Interviewer: An arginine on a helix sits among hydrophobic side chains at this site on our target, a DUF4440 domain-containing protein. The binder is a nanobody, and both chains are numbered sequentially.

Target: MFGLGEGPFMNSERDRDAENEILEVERKFGEAMIRNDADAIGRFLSDDWIIIDPDGSVIDRSRFLAVIKSGALKHEEMDSEDIRVRTYANTATVTAVTHSRTQYLGKEFTTHERATDVFAKQYGQWQCVLTHLTTLMKTT

Starting nanobody: QLQLVESGGGLVQAGGSMRLSCAASGSPIFMIDGWHRQAPGKQRELVAAIDALEIYYDDSVKGRFTISRDNTKNTVYLQMNSLKVEDTAVYYCARKRYGFDSFDYWGQGTQVTVSS

Co-folded model of the target and the binder:
């Protein structure tokens, strides 16, 4: 009998542990977003993080956090479903379908998007290095 | 699609005032709004710009022009005071996505004529 039954089973256990860790980080990251706590949000972001909006705008870390800190952007509601995690050693991706209610410059907007967060583990900490948003069209 | 529509232009005497309006469709999130002008025989120039955090004015209009937003109407204004004949131009509302080098959404323009 070639191959002991331990190898794939042990790798599967380690993969589930990393997946659970990333899901917890993503949950806490989302909580900080809903609180509009720029300092807390920033602790989840690498120094070179960017977010790409559905229209193609590229917003860097300092601008994004400044807009939240000023109160110009406020998340009021953020719900996620269809959450998918993939892990690759020190890298992970999380995708989800999000429904959000936000205010920008005092005006309310609702969005329906597929969001992607890319994480890298550095010095024992998972940091988001990229967020990318794609608008989803309604279906009947 | 994003549409920008200017209004408020016309004829005014030197020393007078005028307010231009730019009604925008579409989301203003992480956009920079600006007013440009083009005088006869000259290149288009940025006059003023505004985003969530900052305001810019060209030196030629500082202290005379004020850019502002009405957030509930998704509308950008240019208040022009102490108008000079040299301010005569077609004024264009424009919008730029943050992280891009140039404005890429433009209105059709509104004529401002300042008579002596």

How do they meet?

Designer: That arginine, target R63, forms salt bridges with binder D51 and E54 in CDR2. CDR1 covers hydrophobic target residues including I59 and Y104, while CDR3 hydrogen-bonds to the target backbone. All structures and binding outcomes here come from computation, not measurement.

Interviewer: Does R97→F impair the nanobody's binding?

Designer: Yes, predicted binding is severely impaired. In CDR3, phenylalanine still lies against target D55 and S57, but cannot donate arginine's hydrogen bond to the D55 backbone, which probably explains the loss.

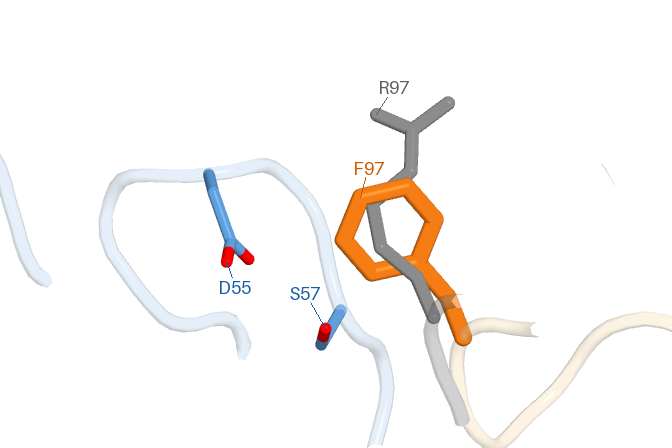
R97→F near target D55 and S57, with the old side chain gray, the new one orange and target residues blue. Only one of the repeated predictions is pictured each time, with dashes for its possible hydrogen bonds; the discussion ignores those that don't recur across predictions.

Interviewer: Is the F100→S variant a poorer binder than the parent, our best design so far?

Designer: No, it is predicted to be equivalent. This CDR3 residue loses only a glancing contact with target G56 and S57, although binder Y98 also loses its backbone bond to target V58. The parent stays.

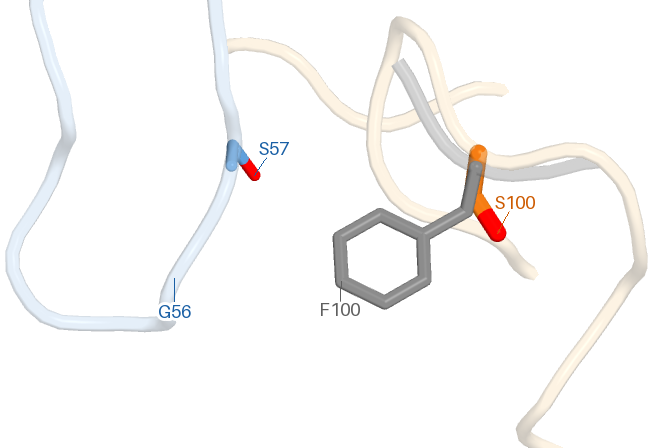
F100→S near target G56 and S57.

Interviewer: Can I order L53→W without worrying about losing binding?

Designer: No, expect a steep drop. The CDR2 leucine rests against target helix residues R63, A66 and V67. Tryptophan may be too bulky there, but the variant cannot be placed reliably.

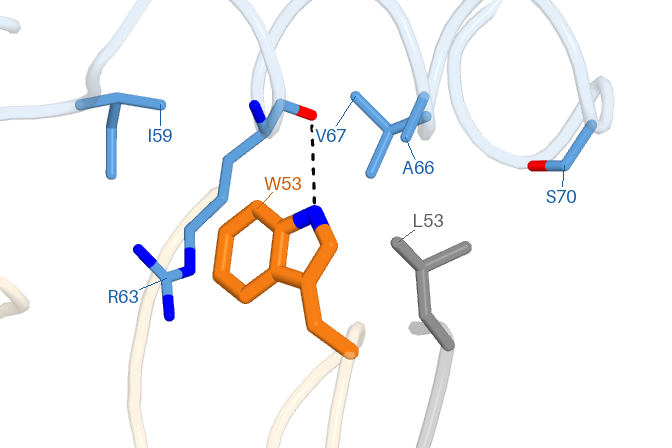
L53→W near target R63, A66 and V67.

Interviewer: Is P28→I stronger or weaker than the parent?

Designer: Stronger in the prediction, so it becomes the parent. Proline in CDR1 touches target Y104 and F109, whereas isoleucine keeps only Y104. The contacts don't explain the gain.

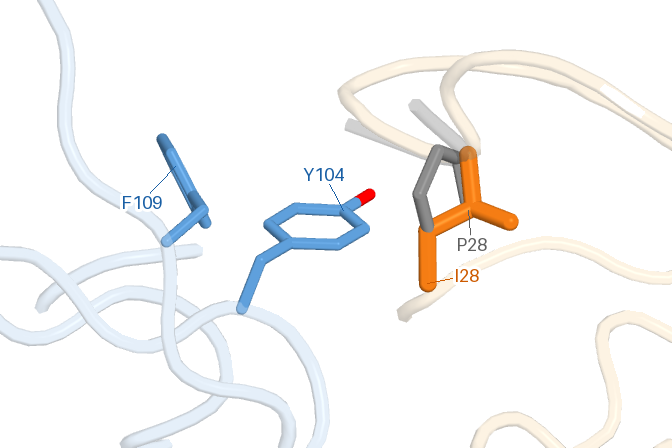
P28→I near target Y104 and F109.

Interviewer: Does S27→I hurt binding?

Designer: No, it is predicted to help, and is kept. Serine only grazes target D55, while isoleucine lies against target Y104 and K107. That hydrophobic cover may be the benefit, though other contacts shift, with binder I28 losing its hold on Y104.

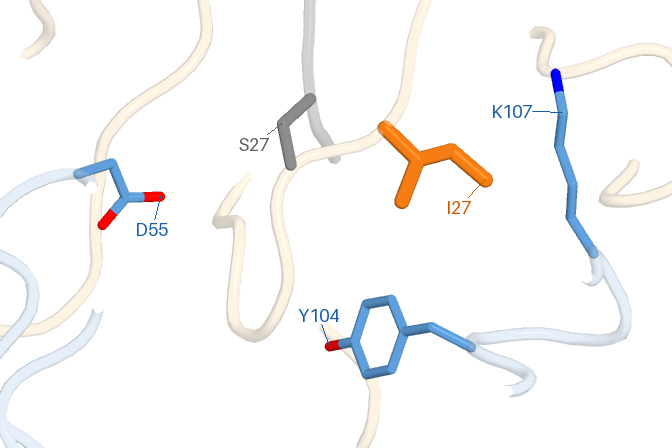
S27→I near target D55, Y104 and K107.

Interviewer: Does F100→H impair binding?

Designer: No, modelled binding is left intact. Phenylalanine now rests on target G56, whereas histidine just brushes S57. Binder R97 trades its hydrogen bond to the target D55 backbone for a salt bridge with that residue. The change isn't kept.

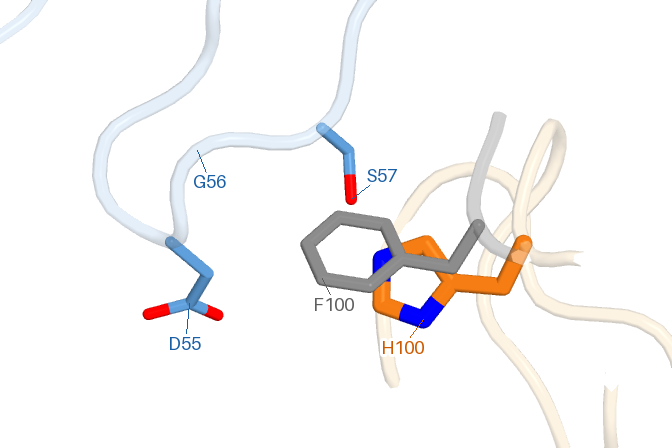
F100→H near target D55, G56 and S57.

Interviewer: On this parent, does F100→S make a poorer binder?

Designer: No, an equivalent one by prediction. Contact with target G56 goes, as do CDR1 contacts with target L73 and D53, at no apparent cost.

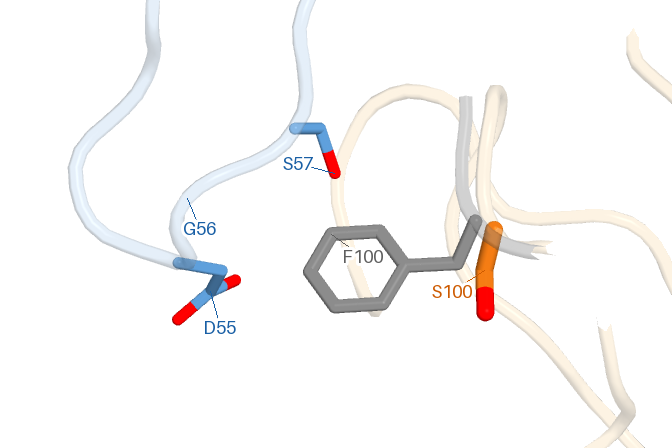
F100→S near target D55, G56 and S57.

Interviewer: Can I order F100→A without risking binding?

Designer: Yes, binding is expected to hold steady. Alanine makes no lasting contact, suggesting that the ring's contact with target G56 is dispensable. The parent keeps F100.

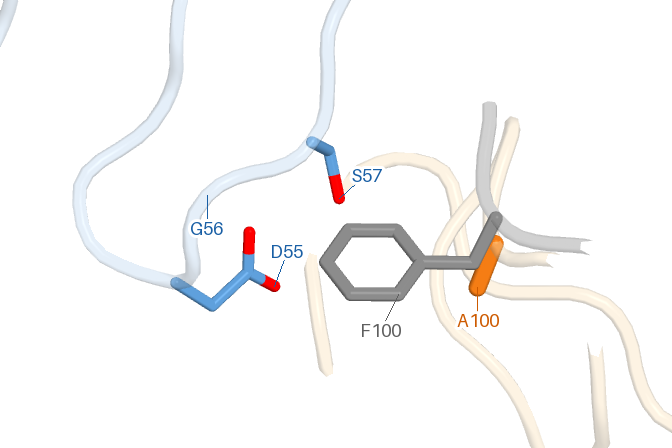
F100→A near target D55, G56 and S57.

Interviewer: Is D51→P a stronger or weaker binder?

Designer: Much weaker, as modelled. Proline cannot make aspartate's salt bridge with target R63 and might distort CDR2. Both are inferred causes, since no dependable arrangement of the complex emerges.

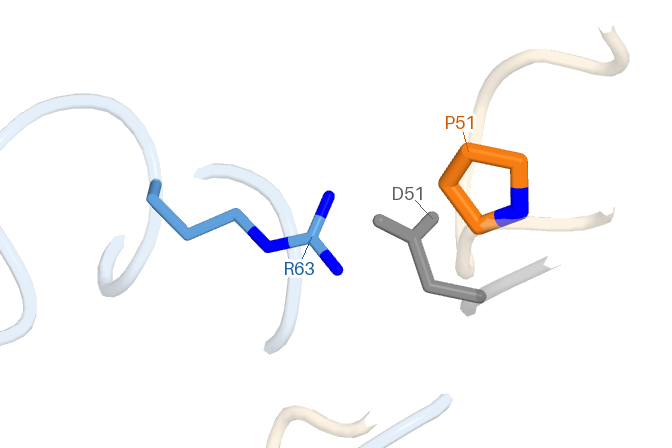
D51→P near target R63.

Interviewer: Does L53→Y + E54→Q + G99→H + F100→H hurt binding?

Designer: Yes, it badly hurts predicted binding. It replaces the leucine against the target helix, a charge paired with target R63, and two CDR3 residues beside target V58 and G56. The new contacts are uncertain, and no single change can be blamed.

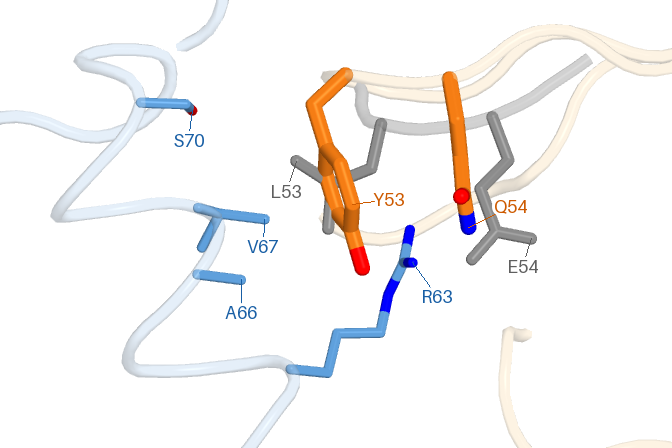
L53→Y + E54→Q near target R63, A66 and V67.

Interviewer: Does I27→S + I28→F + Y98→W + F103→W impair binding?

Designer: No, predicted binding improves, and all four carry forward. Binder position 27 gives up target Y104 and K107, but F28 covers both, plus L105. Binder W98 keeps tyrosine's contacts with target I59 and R63, reaches V67 and restores the backbone hydrogen bond with V58. Binder position 103 has no stable contact either way. The larger rings plausibly cover more hydrophobic surface, but this variant isolates none of the changes.

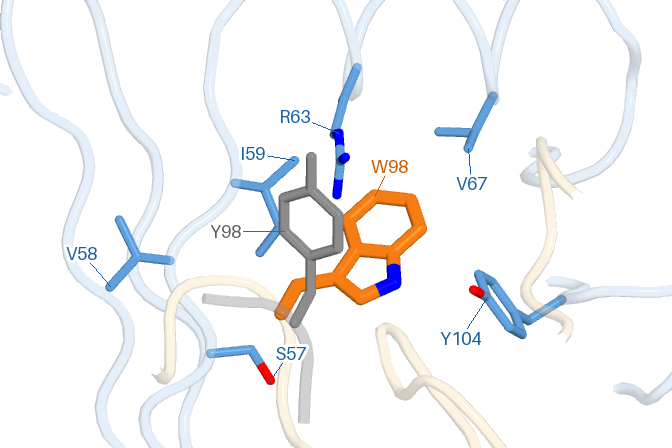
Y98→W near target V58, I59, R63 and V67.

Interviewer: Is G99→S a poorer binder than this new parent?

Designer: Yes, it is computed to be poorer. Glycine skims target V58, while serine presses against it and hydrogen-bonds to its backbone. However, binder F28 loses target Y104, L105 and K107, so the local gain seems to cost more elsewhere.

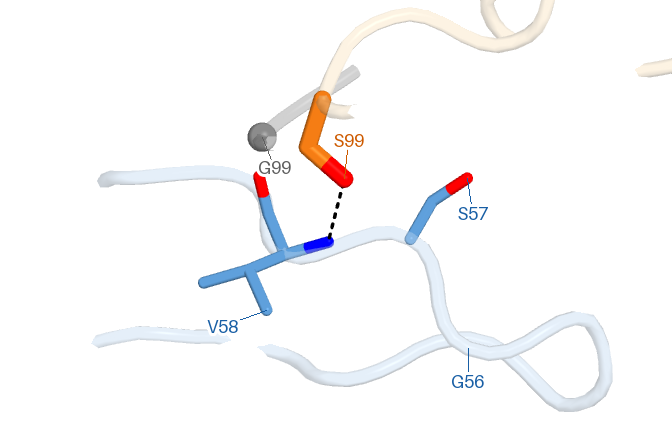
G99→S near target G56, S57 and V58.

Interviewer: Can I order A52→M without losing binding?

Designer: No, binding is expected to fall sharply. The CDR2 alanine fits against target Y104 and L105, whereas methionine meets V67 and Y104. Binder F28 loses target L105, and binder F30 loses its backbone bond to target Y104, suggesting that the longer side chain crowds CDR1.

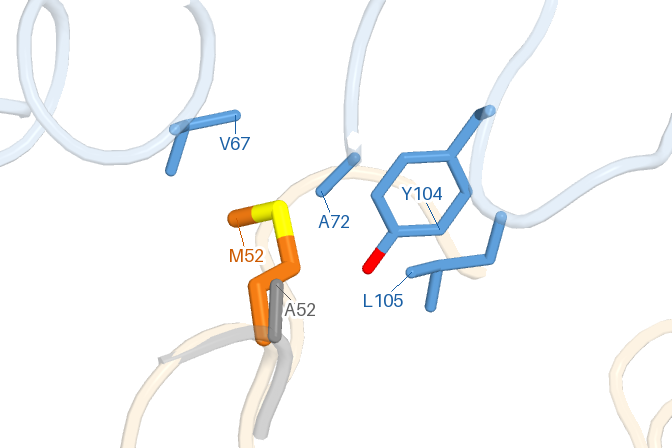
A52→M near target V67, Y104 and L105.

Interviewer: Is M31→G + W98→Y + F100→S + W103→Y stronger or weaker?

Designer: Far weaker, by prediction. Binder position 31 lets go of target D55, 98 loses target V67 and the V58 bond, and 100 leaves target G56, while 103 remains unengaged. Binder F28 also slips from the target's Y104 patch to D55. Any of these losses could contribute.

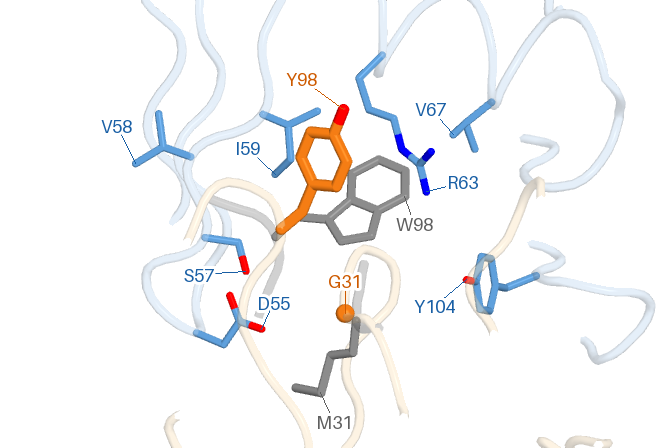
W98→Y + M31→G near target D55, V58, I59, R63 and V67.

Interviewer: Does F30→E hurt binding?

Designer: Yes, modelled binding suffers. In CDR1, glutamate gains a salt bridge with target R63 and a hydrogen bond to Y104, but loses the ring's contacts with target D53 and L73. Burying a charge among hydrophobic residues, near an aspartate, probably costs more than those bonds repay.

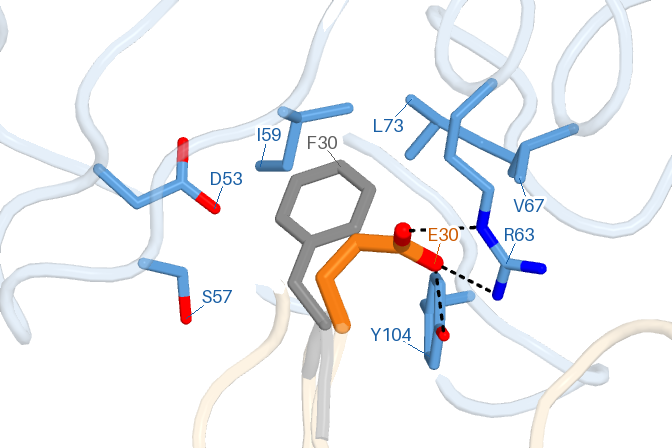
F30→E near target D53, R63, L73 and Y104.

Interviewer: Does F28→Y + F30→N + A52→V + W98→I impair binding?

Designer: Yes, predicted binding is greatly impaired. Binder Y28 loses target K107. Binder N30 hydrogen-bonds to target D53 but no longer packs against L73 or Y104. Binder V52 trades target Y104 for A72, and binder I98 misses target V67. Reduced hydrophobic cover is a plausible cause, though the changes can't be separated.

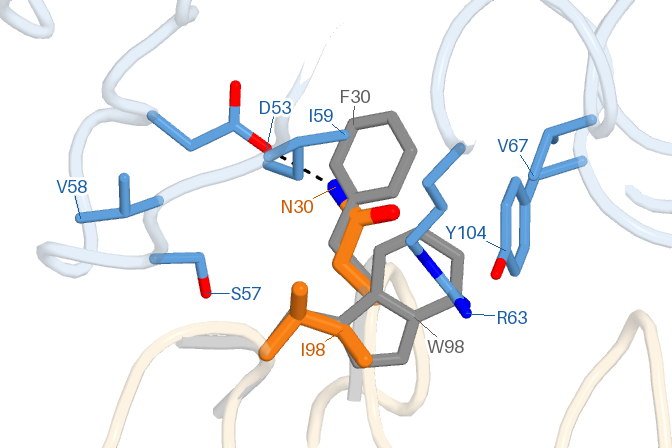
F30→N + W98→I near target D53, I59, V67 and Y104.

Interviewer: Is I32→T a poorer binder than the parent?

Designer: No, it is predicted to be better, and becomes the parent. The CDR1 isoleucine has no persistent target contact, and threonine only brushes target R63. A small polar residue may suit that charged neighbor, but the contacts leave the cause open.

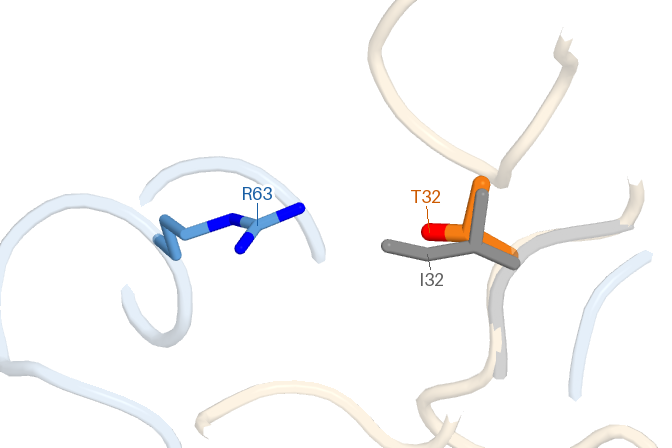
I32→T near target R63.

Interviewer: Can I order W98→Y alone without losing binding?

Designer: No, expect a large drop. Tyrosine keeps target I59, R63 and the V58 backbone bond, but misses V67. Binder F30 picks up target V67 while losing its packing against Y104 and its bond to S57, and binder M31 leaves target D55. Tryptophan's larger ring appears to support both its own contacts and CDR1's.

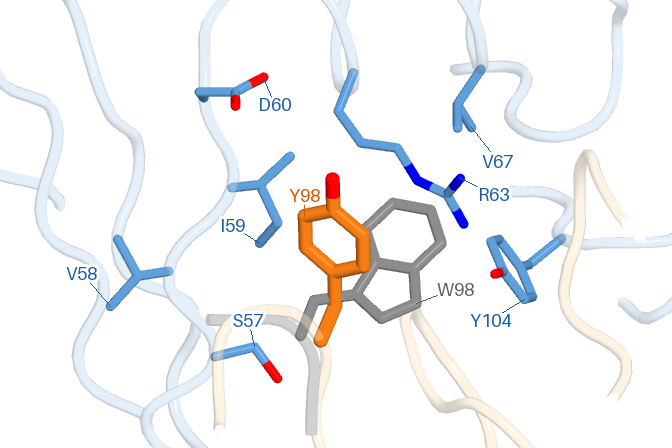
W98→Y near target V58, I59, R63 and V67.

Interviewer: Which design comes out best overall?

Designer: The one carrying P28→F + I32→T + Y98→W + F103→W. It is predicted to bind far better than the start, with a confidently modelled interface.

Final nanobody: QLQLVESGGGLVQAGGSMRLSCAASGSFIFMTDGWHRQAPGKQRELVAAIDALEIYYDDSVKGRFTISRDNTKNTVYLQMNSLKVEDTAVYYCARKRWGFDSWDYWGQGTQVTVSS

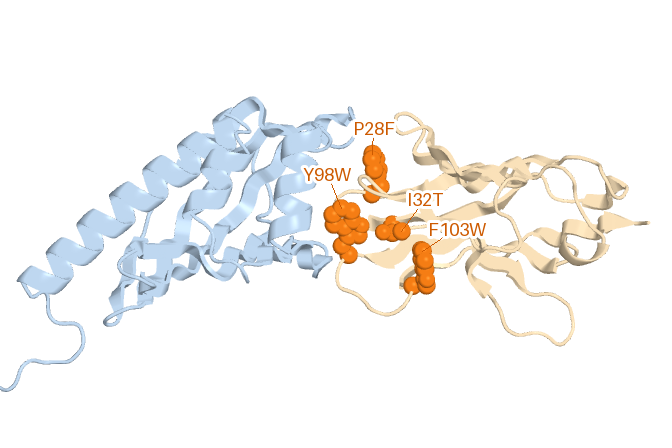
The final complex, with the target pale blue, the binder pale orange and side chains that differ from the start as orange spheres.

Interviewer: What does this target want from a binder?

Designer: The predictions favor broad hydrophobic cover with a few polar anchors. Binder F28 and I29 cover the target's Y104 and F109, binder F30 sits among target I59, F64 and L73, and binder W98 spans target I59, R63 and V67. The anchors are an acidic binder D51 facing target R63, and binder R97 donating a hydrogen bond to the target D55 backbone.

Elsewhere on the binder, they favor a small alanine at 52, a medium-sized leucine at 53, glycine at 99 and threonine at 32, while position 100 tolerates several side chains. They argue against extra bulk at 52 or 53, a negative charge at 30, a smaller ring at 98, and removing either anchor.